Target, phosphatidylethanolamine-binding protein from bacteria: MKLTSSSFVDHGLIPMKYTCDGENISPPLVWDEVPPETVSLCLIMDDPDAPGKTFVHWVVFDIPPTINQLSEKIINSQHIPGGGIQGKNDFDILGYGGPCPPTGIHHYFFHLYALDKQLNFPPGVTKNDIMVAMKNHVLAKAQLMGKYQRQR

Starting minibinder: LTFDDFRRLARLFERFKGQLSGEERAHFGQFRAAAENYEDKGATDAELEAMQRSSDFARELARLMRRLLRKLERMAA

Structure prediction before any mutation:
């Protein structure tokens, strides 16, 4: 399974457009080579460089296996048009919150999981709830990493 | 910042967040996530303060939170 973006390369810089220095919208993502037995996908974006704990920027679950991309600027709603449900990030909002490190270069990881089930969580689910539910149900994983440093 | 400082900051943030910049809200979110995680684990004020000195990121975030707390206190006066 492969996860890419049309807006940055793996280990590359995340464009300012997708950060607090710009429009703060979600980046475009594309995936391929999904296992044929996949029932749903889950996407988690996080920053392990944040102090105190890994900081969660984006949670999306119950993505249909029939879709292979998310366009940029996913609206911060419970449901994504075309499929998928958004959980709560560590900014305490549904959907995407972009990189906004106070200083230094941070590493932002987009994790894609192919699952053998749907998760069917209600609104307000977090990364921790999803990780517990995914245990022993992951068929494949993919990772994309982008870096960001404040432009000031 | 102690946990008492964090709770005062969080209370004022909820009251005035519509008057804060997106950057100020994002940095508060990052500090809140760390502080709540430490609180859930039963950490002391000393442990919370040690986290604030643990890296350049943590020091700068703490500096920004002290500035934000002072700003919010003036807005509440």
């Amino acid at each position: 399974m492969k996860l890419t973006s049309s807006s940055f390369v793996d280990h590359g810089l995340i464009p300012m457009k997708y950060t607090c220095d710009g429009e703060n919208i979600s980046p475009p993502l594309v995936w391929d080579e999904v296992p044929p037995e996949t029932v749903s996908l889950c996407l988690i974006m996080d920053d392990p460089d944040a102090p105190g704990k890994t900081f969660v920027h984006w949670v999306v679950f119950d993505i249909p296996p029939t879709i292979n991309q998310l366009s940029e600027k996913i609206i911060n709603s419970q449901h994504i048009p075309g499929g998928g449900i958004q959980g709560k990030n560590d900014f305490d909002i549904l959907g995407y919150g972009g990189p906004c490190p106070p200083t230094g270069i941070h590493h932002y990881f987009f994790h894609l999981y192919a699952l053998d089930k749907q998760l069917n969580f209600p609104p307000g689910v977090t990364k921790n709830d999803i990780m517990v539910a995914m245990k022993n149900h992951v068929l494949a994983k993919a990772q994309l990493m982008g870096k960001y440093q404040r432009q000031r | 910042l102690t946990f008492d400082d964090f709770r005062r900051l969080a209370r004022l943030f909820e009251r005035f967040k519509g008057q804060l910049s997106g950057e100020e809200r994002a940095h508060f979110g990052q500090f809140r996530a760390a502080a709540e995680n430490y609180e859930d684990k039963g950490a002391t004020d000393a442990e919370l303060e040690a986290m604030q000195r643990s890296s350049d990121f943590a020091r700068e975030l703490a500096r920004l939170m002290r500035r934000l707390l002072r700003k919010l206190e003036r807005m509440a006066a």

All structures and binding outcomes here are computed predictions, not measurements.

## H27L

Would you expect H27L to help this binder engage the target?

Prediction: No, it should hinder engagement. In binder helix 2, H27 hydrogen-bonds to the backbone of target C100 and rests against C100 and P102. Leucine keeps only the P102 contact, and binder A33 loses touch with target K53. A purely nonpolar side chain seems ill suited beside this backbone. The starting design remains the parent sequence, the best design so far.

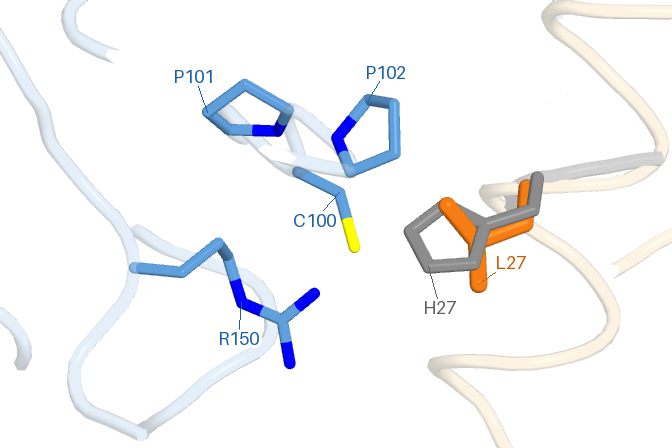
H27L near target C100 and P102, with the old side chain gray, the new one orange and target residues blue. The close-ups each come from a single predicted structure, whose polar contacts are dashed; the text counts only contacts that most of the models share.

## A34E

Does A34E make the binder–target association less stable?

Prediction: Yes, association becomes far less stable. A34, in binder helix 2, only grazes target loop residues P51, G52 and K53. The glutamate variant cannot be placed reliably on the target, so its contacts are unknown. There may be too little room here for a long, charged side chain.

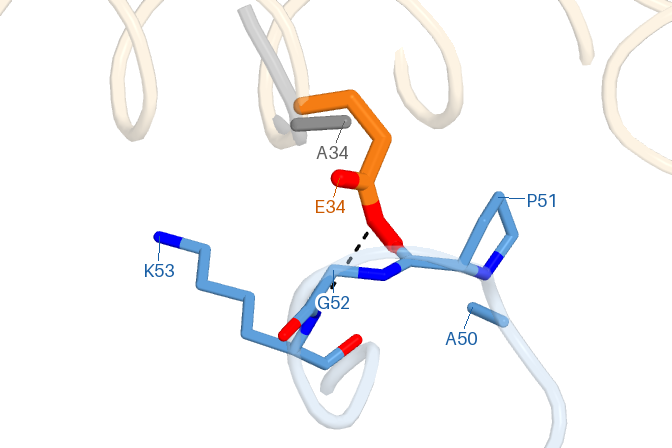
A34E beside target P51, G52 and K53.

## R32A

Does the R32A variant enhance binding to the target?

Prediction: No, it greatly reduces binding. R32 reaches from binder helix 2 to hydrogen-bond with the backbone of target F91. Alanine has neither the length nor a side-chain donor and makes no lasting contact, which suggests that this polar link matters.

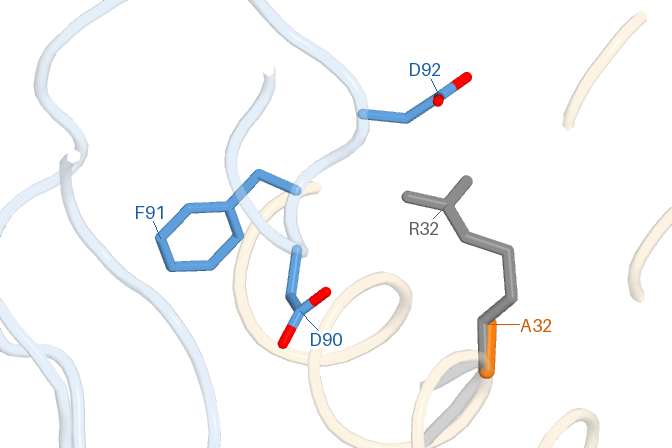
R32A with target D90, F91 and D92.

## R32Y/M51L/L61F

Is the R32Y/M51L/L61F variant worse at binding than the parent sequence?

Prediction: Yes, much worse. In the parent sequence, R32 bonds to the backbone of target F91, binder M51 in helix 3 leans on target P51, and binder L61 in helix 4 meets target P102. The variant has no dependable bound arrangement. Losing the arginine is a plausible cause, given R32A, but the effects of the mutations cannot be separated.

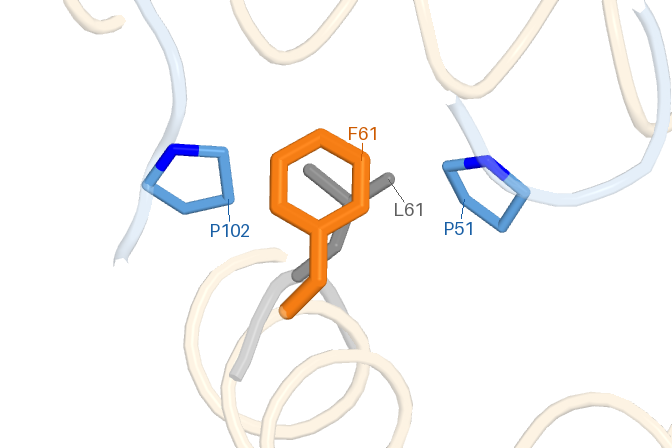
L61F near target P51 and P102, with the variant overlaid on the parent sequence's pose.

## R32P/A34R/A58E

Would one anticipate the R32P/A34R/A58E variant to bind less well than the parent sequence?

Prediction: Yes, far weaker binding is anticipated. The binder gives up R32, which bonds to target F91, and two alanines near target P51: A34 brushes it, while A58 in helix 4 sits against it. No trustworthy pose emerges. Proline could distort helix 2, and the large charged residues could crowd the target loop, but no single mutation can be blamed.

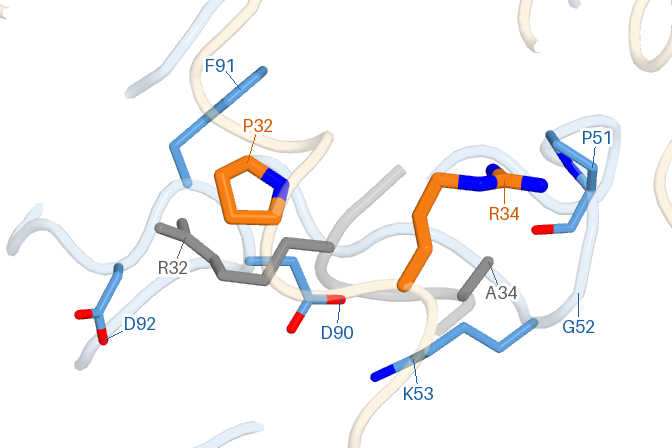
A34R and R32P near target P51–K53 and D90–D92, with the variant overlaid on the parent sequence's pose.

## G29Y

Would you expect G29Y to help this binder engage the target?

Prediction: Yes, it should help. G29 in binder helix 2 hardly reaches target F55, D90 and F91. Tyrosine lies against both phenylalanines, probably covering nonpolar surface that glycine leaves open, and may also steady the helix. Binder R32 trades its bond to target F91 for a salt bridge with D92. Binder A34 settles against target G52, while binder H27 loses its packing against target C100. G29Y joins the parent sequence.

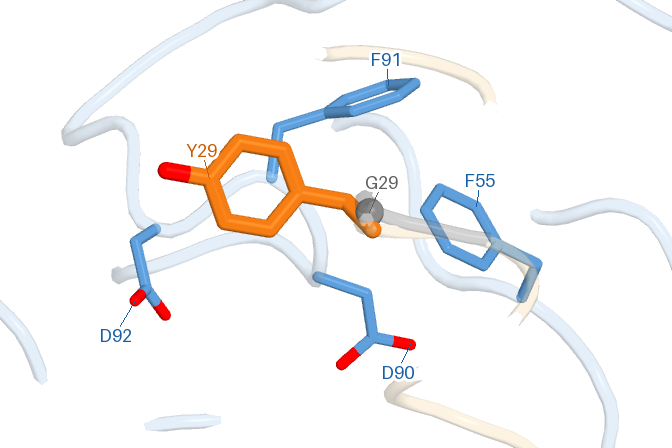
G29Y with target F55, D90, F91 and D92.

## Y38F

Does Y38F make the binder–target association less stable?

Prediction: No, stability is about the same. Either ring at this position in binder helix 2 rests on target G52, although binder A34 loses its own G52 contact in the variant. The tyrosine hydroxyl appears to add little. The parent sequence keeps Y38.

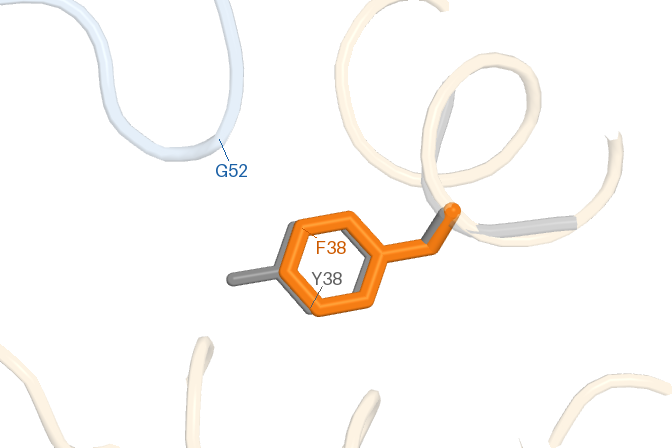
Y38F next to target G52.

## Q30H

Does the Q30H variant enhance binding to the target?

Prediction: No, binding is essentially unaltered. Q30 in binder helix 2 touches target F55 and hydrogen-bonds to the C100 backbone. Histidine gives up that bond but contacts both F55 and F91. Binder H27 also loses its bond to target C100, and binder L61 its contact with target P102. The added aromatic packing may offset these losses. The mutation is not adopted here.

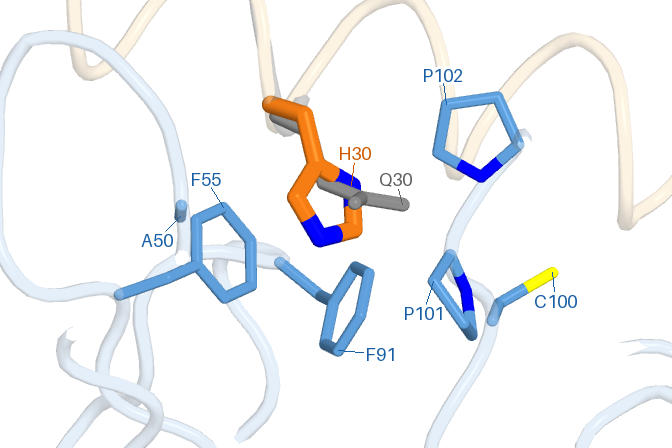
Q30H among target F55, F91, C100 and P102.

## K41R

Is the K41R variant worse at binding than the parent sequence?

Prediction: No, they're comparable. K41 in binder helix 2 has no consistent contact with the target, and arginine only skims target G52. Exchanging one positive side chain for another at the rim of the interface seems to matter little, and K41 stays.

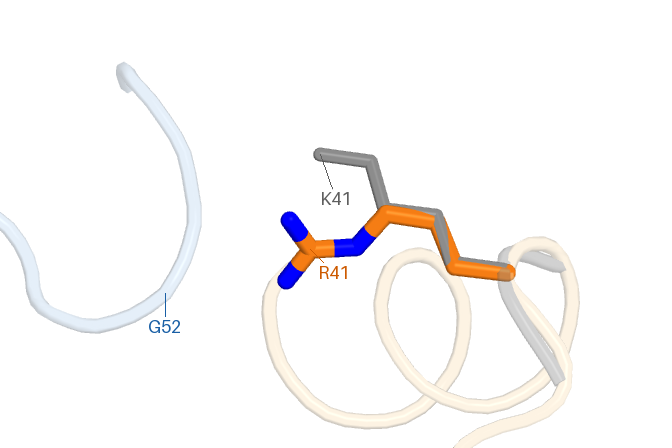
K41R near target G52.

## H27N/Q30H/A76G

Would one anticipate the H27N/Q30H/A76G variant to bind less well than the parent sequence?

Prediction: No; one would anticipate better binding. Binder positions 27 and 30 both lose their hydrogen bonds to the backbone of target C100. The smaller N27 only brushes target P102, while H30 nestles against target F55, F91 and P102. Binder position 76, in helix 4, makes no sustained contact before or after.

Elsewhere, binder R32 gains a hydrogen bond to the backbone of target D90. Binder F57 shifts from target P51 and P102 to T103 and G104, and binder E60 also leaves P102. Since Q30H alone is neutral, asparagine may give H30 room to reach P102, but neither H27N nor A76G is tested alone. All three mutations enter the parent sequence.

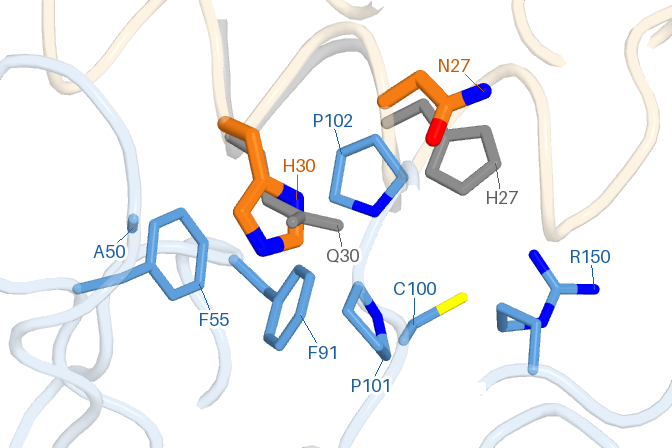
Q30H and H27N with target F55, F91, C100 and P102.

## A26V

Would you expect A26V to help this binder engage the target?

Prediction: No, it should hinder engagement. A26 in binder helix 2 sits against target C100. Valine also reaches target F91, and binder F57 picks up target A50, P51 and P102. However, binder H30 loses target F91 and P102, and binder E23 no longer packs against target R150. The branched side chain may win its contact by displacing a more useful neighbour, so A26 stays.

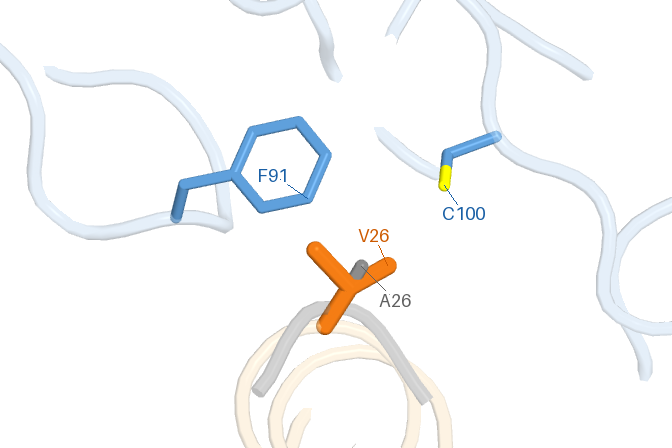
A26V beside target F91 and C100.

## A34T

Does A34T make the binder–target association less stable?

Prediction: Yes, association becomes much less stable. Binder A34 fits against target G52, whereas threonine hydrogen-bonds to the backbone of target P51. Binder F57 gains target A50, P51 and P102, but binder H30, Y38 and M51 come away from target P102, G52 and P51, respectively. Together with A34E, this suggests a tight spot where even a new hydrogen bond cannot pay for extra bulk. Alanine is retained.

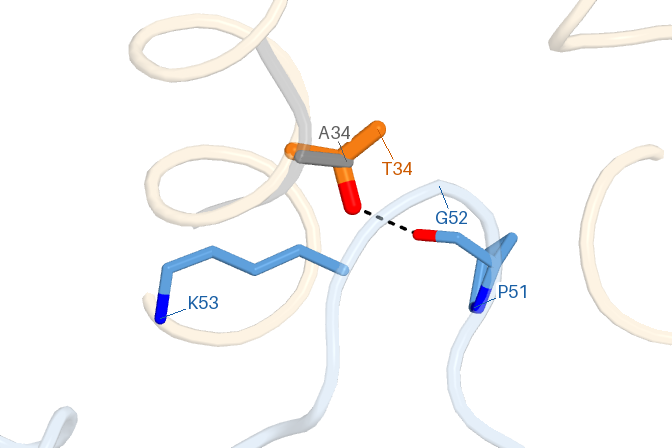
A34T with target P51, G52 and K53.

## Y29G

Does the Y29G variant enhance binding to the target?

Prediction: No, it sharply reduces binding. Restoring glycine replaces the ring's packing against target F55 and F91 with only glancing contact. Binder H30 also loses target P102, and binder R32 its bond to target D90. New contacts, including those of binder A33 with target K53 and D90, apparently fail to compensate. The reversal supports the value of Y29, which stays.

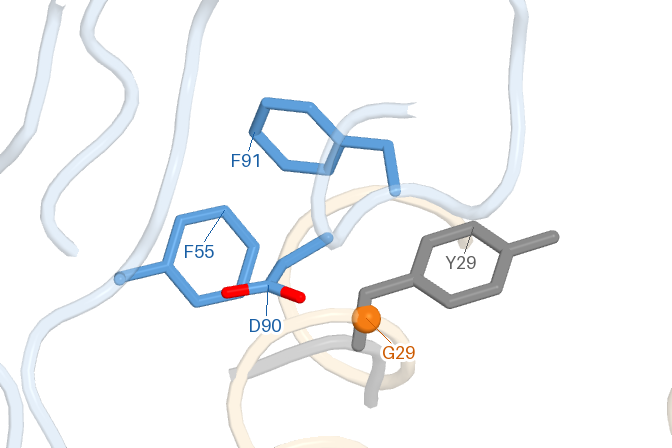
Y29G near target F55, D90 and F91.

## L64F

Is the L64F variant worse at binding than the parent sequence?

Prediction: Yes, worse. L64 in binder helix 4 just reaches target P102, while phenylalanine finds no regular partner on the target. Binder E23 also loses its packing against target R150. These small changes do not clearly explain the result. L64 is kept.

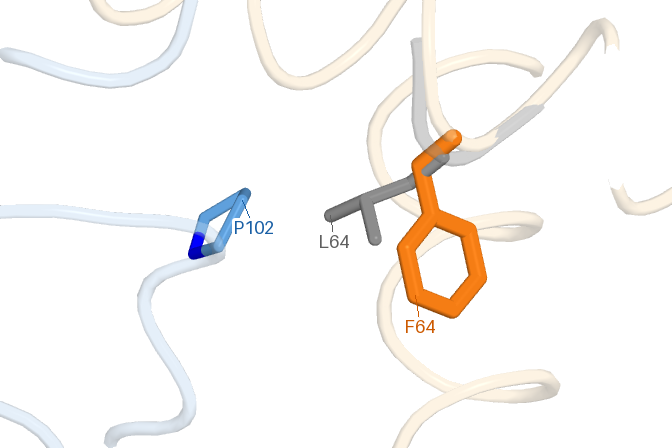
L64F near target P102.

## N27S

Would one anticipate the N27S variant to bind less well than the parent sequence?

Prediction: Yes, weaker binding is anticipated. Binder N27 lightly touches target P102, and the shorter serine has no persistent target contact. So faint a contact explains little, though polarity alone does not seem sufficient at this position. N27 remains.

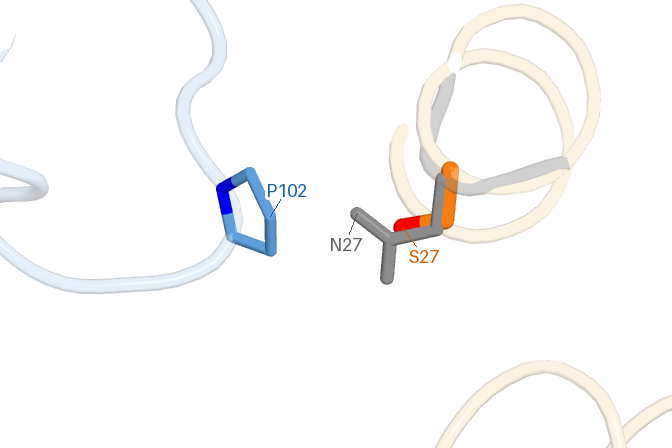
N27S beside target P102.

## F57D

Would you expect F57D to help this binder engage the target?

Prediction: No, engagement seems unaffected. F57 in binder helix 4 lies against target T103, G104 and H106. Aspartate keeps T103 and H106 and adds a hydrogen bond to H106. That polar link may make up for the lost ring surface, suggesting that an aromatic residue is dispensable here. The parent sequence is unchanged.

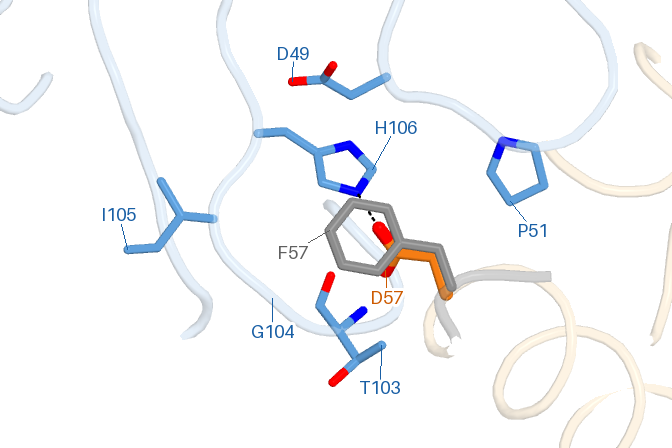
F57D with target T103, G104 and H106.

## L61F

Does L61F make the binder–target association less stable?

Prediction: Yes, association becomes less stable. Both leucine and phenylalanine at binder position 61 contact target P51 and P102. With the larger ring, however, binder A58 loses target P51, and binder F57 loses target H106 while gaining a backbone hydrogen bond to T103. The added bulk may shift how helix 4 sits on the two prolines. L61 stays.

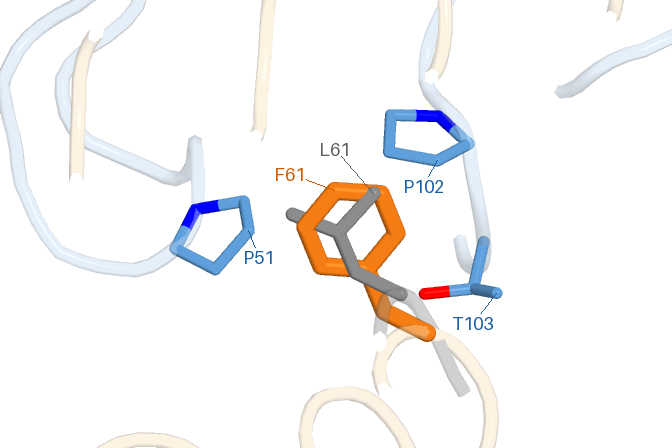
L61F with target P51, P102 and T103.

## F57T

Does the F57T variant enhance binding to the target?

Prediction: Yes, it enhances binding. Where binder F57 meets target T103, G104 and H106, threonine contacts P51, P102 and T103. Its compact, methyl-bearing side chain probably suits the space beside the prolines, which neither phenylalanine nor aspartate packs against in this parent sequence. F57T is carried forward.

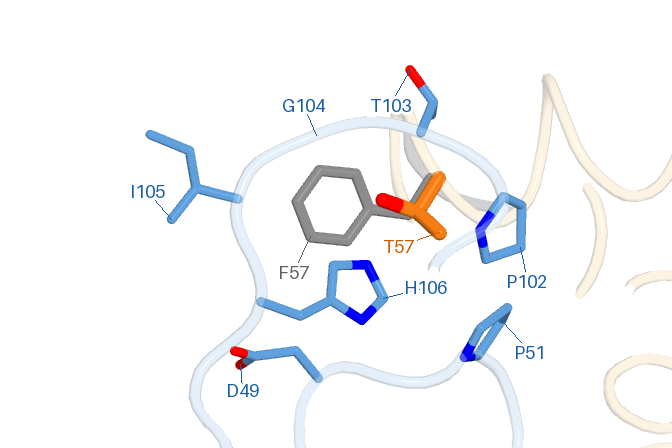
F57T among target P51, P102, T103, G104 and H106.

## The resulting design

The best design overall carries H27N/G29Y/Q30H/F57T/A76G: LTFDDFRRLARLFERFKGQLSGEERANFYHFRAAAENYEDKGATDAELEAMQRSSDTARELARLMRRLLRKLERMGA

It is predicted to bind far better than the starting design, and its interface is modelled with confidence.

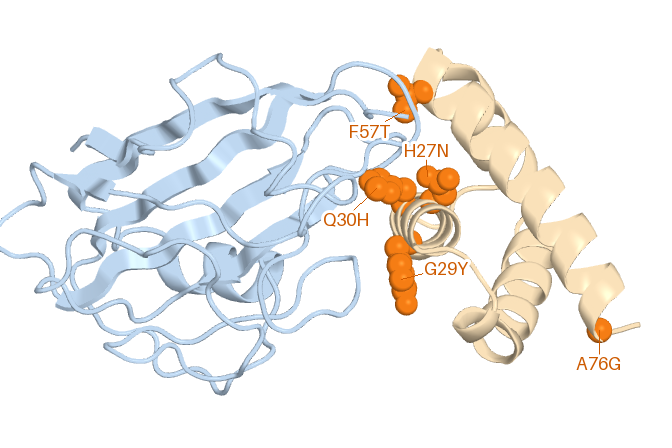
The whole final complex, with the target pale blue, the binder pale orange and side chains that differ from the start as orange spheres.

## What does this target want from a binder?

The predictions favor rings against target F55 and F91: tyrosine at binder position 29, and histidine at 30 when accompanied by H27N/A76G. They also favor arginine at 32, which ends up in a salt bridge with target D92. Binder E23 pairs with target R150 and R152, and binder N37 hydrogen-bonds to the backbone of target G52, though neither binder position is varied.

Where helix 2 runs close to the target's loops, the predictions favor alanine, at binder position 26 against target C100 and especially at 34 against target G52. Either tyrosine or phenylalanine serves at binder position 38. Around target P51 and P102, they favor the moderate bulk of binder T57 and L61, alongside M51 and A58.

On the binder, the predictions argue against removing the Y29 or R32 side chains, enlarging A26 or A34, placing leucine or serine at 27, and placing phenylalanine at 61 or 64. An added contact or hydrogen bond can come with weaker predicted binding when neighbouring residues lose their fit.